# Reading a minibinder interface on a Bacillaceae thioredoxin family protein

A phenylalanine stands out on one helix of our target, a thioredoxin family protein from Bacillaceae. Its ring lies among nonpolar side chains, with lysines and amides around the rim of the site. We follow a 92-residue minibinder against this surface, comparing each mutant with the baseline, the best design up to that point. Every structure and binding effect here is computed, not measured.

Target sequence: MRLLKFETATCPKCPVVSNFLMQQDVPFETVDAKEDSKTAQSFQIMSVPTTILLDDENKEIARSTGVNPKELMQIIHTYQKGESSHV

Starting binder sequence: PEEEEPLAGDLSSPEARRLHAFALRVARKDPSAKEMLRAVIRALRAGKDEAPIDEDRYSPDVLNVYLMMMAFAMKHGSRRAIRLARRVIAEA

Backbone model:
Amino acid sequence: MRLLKFETATCPKCPVVSNFLMQQDVPFETVDAKEDSKTAQSFQIMSVPTTILLDDENKEIARSTGVNPKELMQIIHTYQKGESSHV
Amino acid sequence: PEEEEPLAGDLSSPEARRLHAFALRVARKDPSAKEMLRAVIRALRAGKDEAPIDEDRYSPDVLNVYLMMMAFAMKHGSRRAIRLARRVIAEA
Repeated sequence: MRLLKFETATCPKCPVVSNFLMQQDVPFETVDAKEDSKTAQSFQIMSVPTTILLDDENKEIARSTGVNPKELMQIIHTYQKGESSHV
Repeated sequence: PEEEEPLAGDLSSPEARRLHAFALRVARKDPSAKEMLRAVIRALRAGKDEAPIDEDRYSPDVLNVYLMMMAFAMKHGSRRAIRLARRVIAEA
């Protein structure tokens, strides 16, 4: 599973979500919705930040918009369960 | 006295210590962090999993404290999050 976070260069709330994901030790990839508008359109991104959880086939499992602790924690828990770490 | 609760207090875990330090630093610089934390305390006491905050009213740092505090409540329980939030309010 992979996390995508859609952002723009001037988005003041986007670093908030990035910092939160780093604090939870969850890796994520960023997509600049202006620079890669095609990807943003394919995921129907209407606002930033938007955090999307993808399966191994790049299908959307879940998403969260803005600074929403409930949605973000559900995404994080789903990601962590899918990684099933035991090292 | 109680068994383990006083010794395992609010700052017993690395996550609680990091949240406390960051929230305190933010609250000392931005008074609106205390208002946000009071709203968080009210929501958690009412058994809610979100507080009625306006994302556009708060700075990025205050919003980060909000996320961290709510995540902490979901992971470690609302009572511990309330105590930690109260500690930050009192110390700032």

That phenylalanine is target F20, and the binder's fourth helix lies across it. Binder L63, L67, A71 and M74 face the target, while acidic residues in a binder loop pair with target K13 and K70.

## The face of the fourth helix

L63M leaves the binder's predicted hold on the target looser than the baseline's. The leucine touches target K13, V16 and V67. Methionine loses V16, and the salt bridges from binder E55 and D56 to target K13 give way to backbone hydrogen bonds from binder E55 and Y58. A branched leucine may simply fit better.

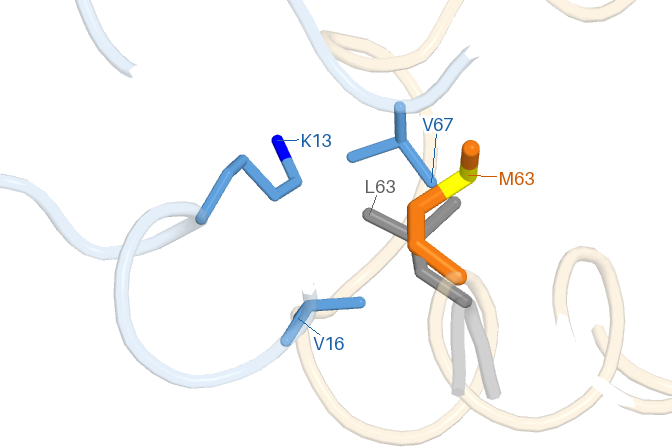
Binder L63M, with the old side chain in gray, the new one in orange, and target K13, V16 and V67 in blue. In every panel, a dashed line is a polar contact in that particular model; only those that persist from model to model count as bonds in the text.

Given L67W, we would expect greatly diminished binding. The leucine nestles among target F20, V67, P69 and L72, whereas the tryptophan mutant cannot be placed reliably. The indole is probably too bulky for this pocket.

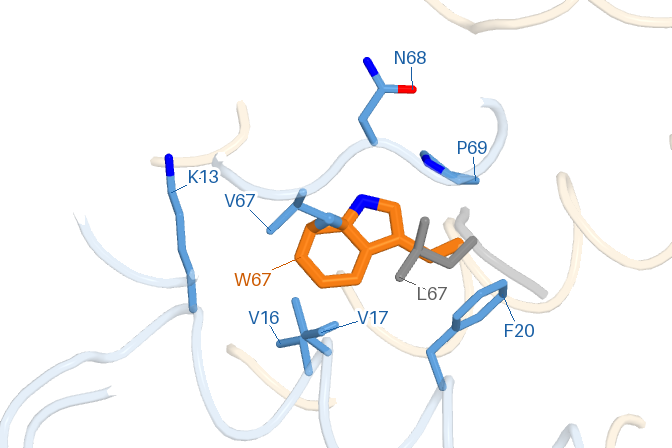
Binder L67W near target V16, F20, V67 and P69.

N64Y, L67V, M68Q and K75F together seem to diminish predicted affinity. The tyrosine adds contact with target V16, N19 and F20, and the glutamine hydrogen-bonds to target Q23. However, the shorter valine reaches only F20, and the phenylalanine cannot make the lysine's hydrogen bond to target Q24. An underfilled pocket is plausible, though no mutation is isolated.

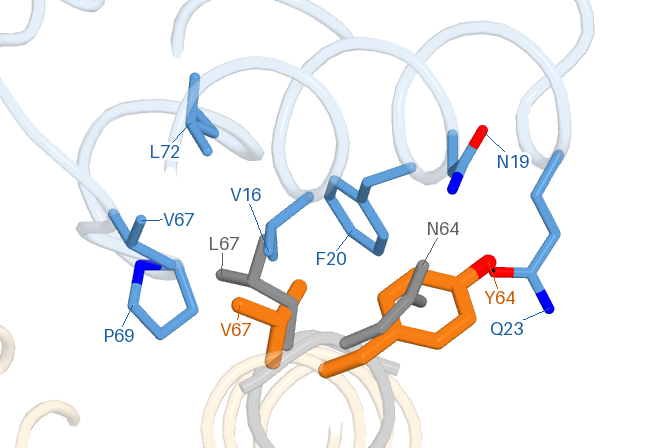
Binder L67V and N64Y with target N19, F20, Q23 and L72.

## The loop and the edges of the site

D49H with P60T leaves the modelled grip about as it was. In the loop, histidine gives up the salt bridge to target K70. On the fourth helix, the threonine and binder N64 gain contact with target V16. These effects may cancel, or each may be small. The baseline stays.

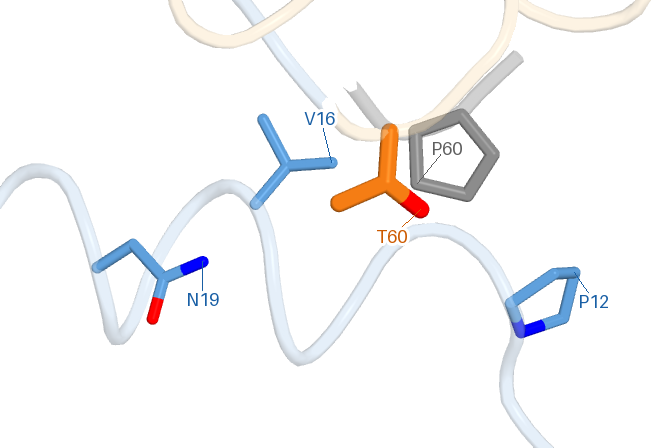
Binder P60T beside target P12, V16 and N19.

With E55D, L63T, N64V and M70Y, expected binding falls sharply. The shorter aspartate loses the glutamate's salt bridge to target K13 and its hydrogen bond to the backbone of target V67. Threonine no longer reaches K13, valine trades a hydrogen bond to target Q23 for contact with target V16, and tyrosine still meets target P69. Binder L67 also slips away from target L72, so the cost may be widely shared.

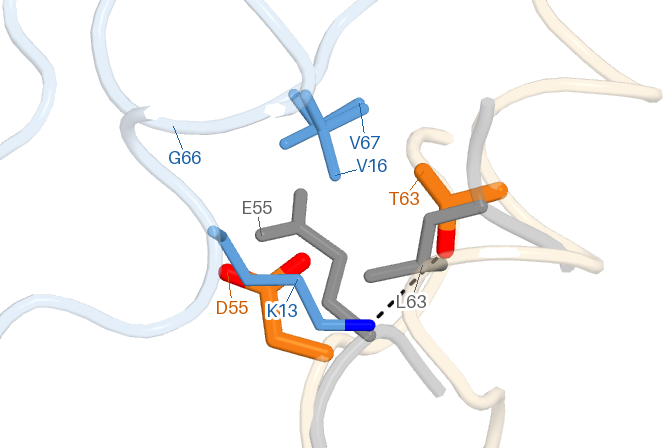
Binder E55D and L63T with target K13, V16, G66 and V67.

E15D, E55F, L67M and A71Q appear to lower computed affinity greatly, and no dependable bound structure emerges. Binder E15, on the second helix, only grazes the target in the baseline. Likelier causes are the aromatic replacing a partner of target K13, or the altered side chains against target F20.

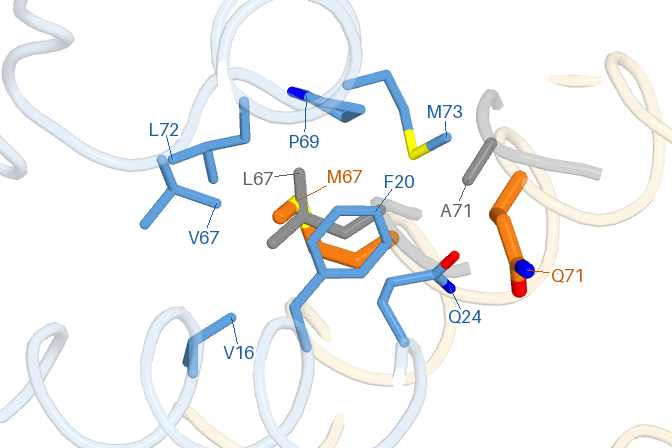
Binder L67M and A71Q near target F20, Q24, L72 and M73.

P6D with E55T makes the predicted hold tighter, and both enter the baseline. Position 6, on the binder's first helix, has no lasting target contact before or after. Threonine hydrogen-bonds to target K13, giving up the glutamate's salt bridge and its contacts with target G66 and V67. The contacts do not explain the gain.

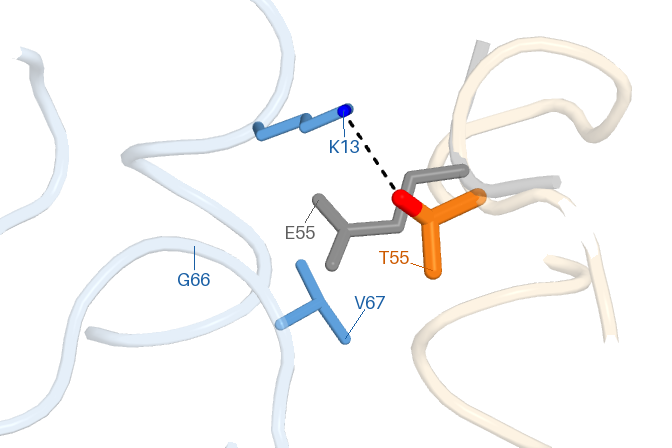
Binder E55T beside target K13, G66 and V67.

## Along the target helix that carries F20

Given L67V and A71E, we would expect weaker binding. The glutamate adds a hydrogen bond to target Q24, and binder D49 regains its salt bridge to target K70. Valine again touches only target F20, which suggests that polar gains at the rim do not repay a poorly filled pocket, although the glutamate may carry its own cost.

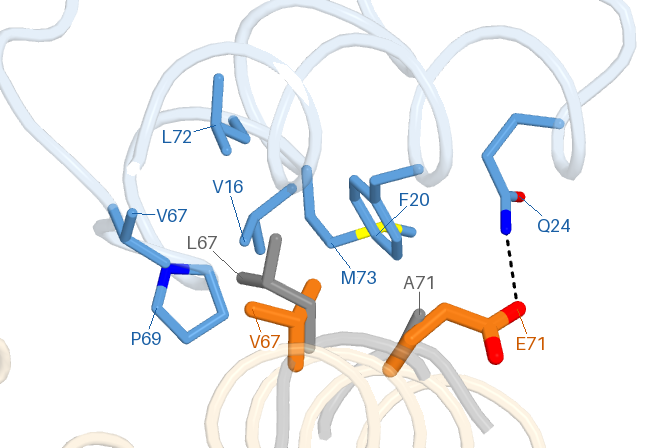
Binder L67V and A71E with target F20, Q24, L72 and M73.

M68F seems to enhance predicted affinity, and it joins the baseline. Methionine rests against target Q23, while phenylalanine also reaches target F20. Binder N64 gains hydrogen bonds to target N19 and the backbone of target V16. This lone mutation earns the credit, perhaps through contact between the aromatic rings.

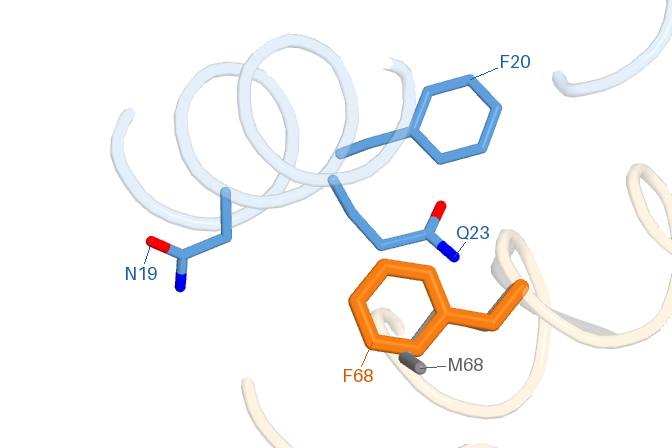
Binder M68F beside target N19, F20 and Q23.

P60N leaves the computed hold essentially unchanged and is not kept. Where proline scarcely reaches the target, asparagine touches target V16 and hydrogen-bonds to target K13 and the P12 backbone. Meanwhile, binder L63 loses target V67. Exposed hydrogen bonds often gain little because they replace bonds to water, which may apply here.

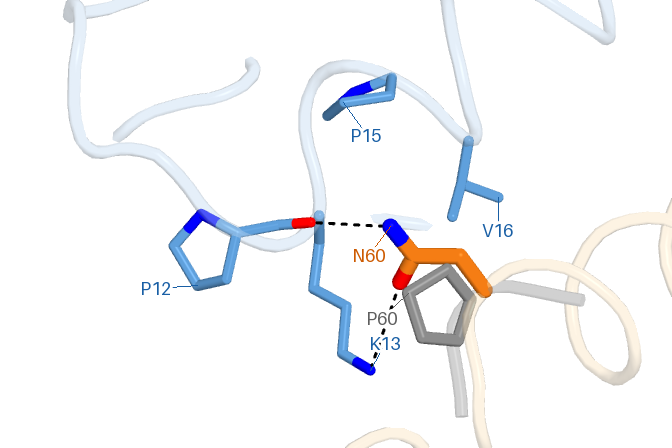
Binder P60N with target P12, K13, P15 and V16.

With D56E, L63I, N64A and L67Q, expected binding is much diminished, and the binder's placement becomes uncertain. The first two mutations conserve their chemistry, but alanine cannot make the asparagine's hydrogen bonds. Glutamine brings a polar amide to the nonpolar pocket, making it a likely, though unproven, culprit.

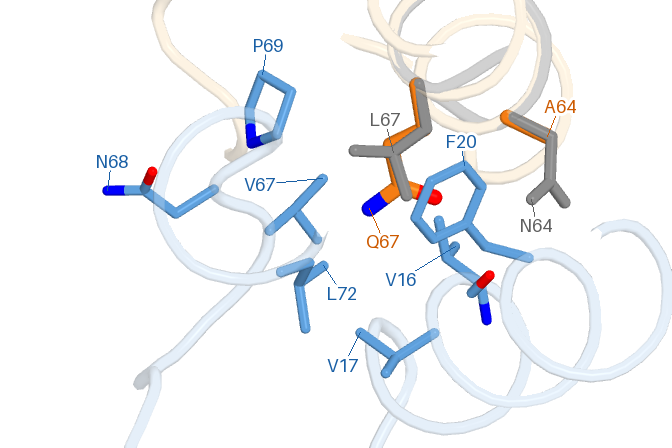
Binder L67Q and N64A, laid onto the baseline's pose, near target V16, F20, V67 and L72.

P1S, N64L, F68M and A73G together appear to raise modelled affinity, and all are carried forward. Leucine exchanges the asparagine's hydrogen bonds for close contact with target N19 and F20. The restored methionine keeps target Q23 but releases F20. Binder positions 1 and 73 have no persistent contact in either form. The leucine may take over the job of covering F20, but its share cannot be separated.

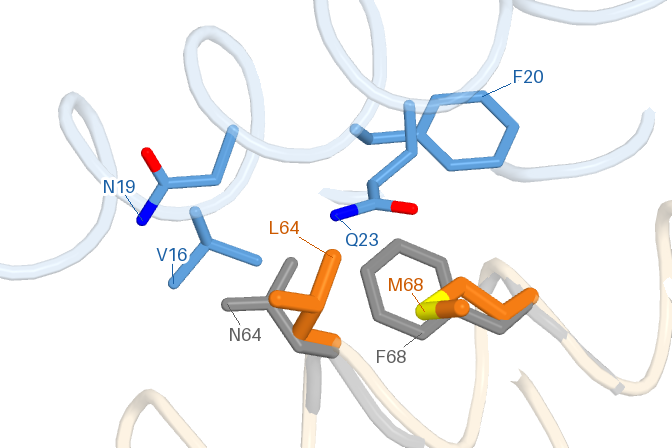
Binder N64L and F68M with target V16, N19, F20 and Q23.

## The lysines at the rim and the central pocket

D49W with L63M leaves the predicted grip looser. Tryptophan lies against target K70, as aspartate does. Methionine adds contact with target K13, but binder T55 and D56 lose their polar bonds to that lysine, and binder E50 loses target P69. Both mutants carrying L63M lack the D56 salt bridge, so methionine may disturb the loop.

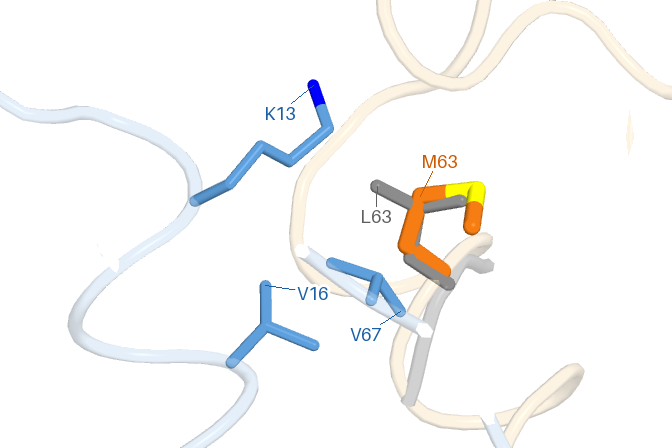
Binder L63M among target K13, V16 and V67.

Given E15D, E50I, T55S and L67K, we would expect far weaker binding, and no trustworthy complex is found. Isoleucine lacks the polar side chain of binder E50, a residue that hydrogen-bonds to target N68. Lysine would bury a charge beside target F20, probably the greater penalty.

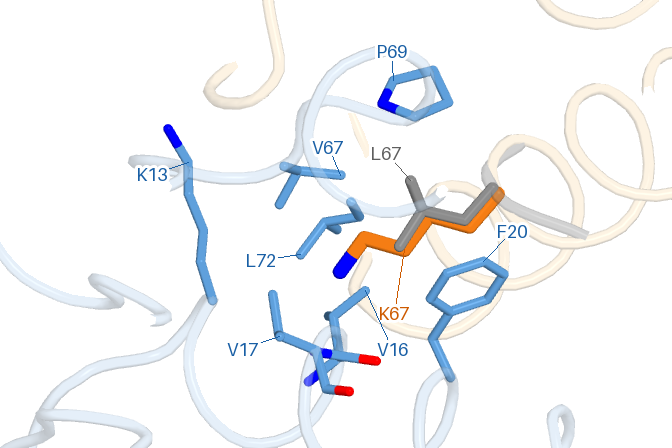
Binder L67K, laid onto the baseline's pose, near target F20, V67, P69 and L72.

L64Y with L67Y seems to cut predicted affinity severely. Binder Y64 retains target N19 and F20. Binder Y67 keeps the leucine's partners and adds target V16, V17 and N68, with a hydrogen bond to the N68 backbone. Elsewhere, binder E50 loses target P69 and binder M68 loses target Q23. The larger rings may unsettle the interface, so extra contacts need not mean a better fit.

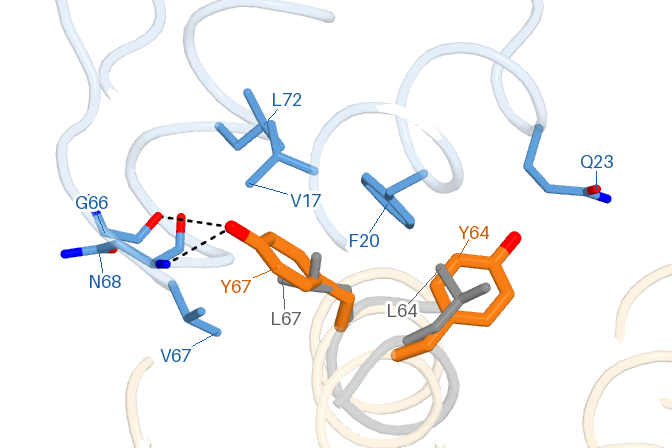
Binder L67Y and L64Y with target V17, F20, N68 and L72.

T55S, P60E, L64I and L67F leave the modelled hold much looser, with no reliable bound arrangement to inspect. The baseline's leucines both touch target F20, and both are replaced. Crowding at binder position 67 would fit the tryptophan and tyrosine results, though the other mutations may contribute.

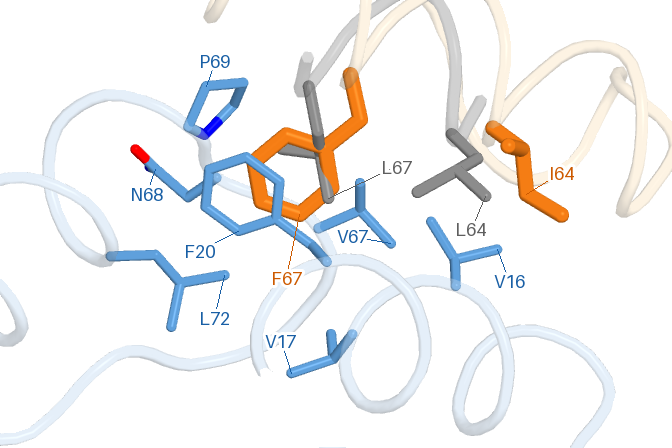
Binder L67F and L64I near target V16, F20, V67 and L72.

## The whole interface

The best design overall carries P1S, P6D, E55T, N64L and A73G, with position 68 back at methionine. It is predicted to bind far better than the starting design, and its interface is modelled with confidence.

Final binder sequence: SEEEEDLAGDLSSPEARRLHAFALRVARKDPSAKEMLRAVIRALRAGKDEAPIDTDRYSPDVLLVYLMMMAFGMKHGSRRAIRLARRVIAEA

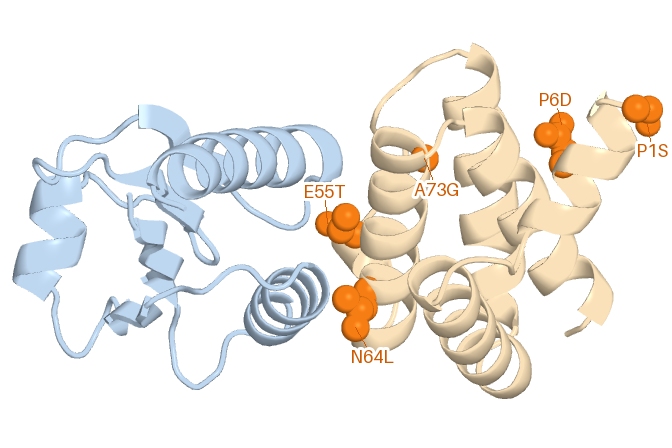
The final complex, with the target in pale blue, the binder in pale orange, and side chains that differ from the start as orange spheres.

The predictions favor a nonpolar helix face centered on leucine at binder position 67, seated among target F20, V67, P69 and L72. Every mutant that replaces it fares worse, whether the substitute is smaller, more flexible, aromatic, polar or charged, although only tryptophan is tested alone. They also favor leucine over methionine at binder position 63, and extra cover for target F20 from binder F68 or, less certainly, L64. Binder Y66, M70, A71 and M74 complete the face over target F20, P69 and M73, though their individual needs are untested.

At the rim, the favored design offers polar partners: binder T55 and D56 for target K13, binder E50 for target N68, and binder K75 for target Q24. Binder position 60 appears to tolerate small polar residues without benefit. For predicted binding, avoid disturbing the loop around target K13, and avoid buying new contacts at the expense of the central leucine's fit.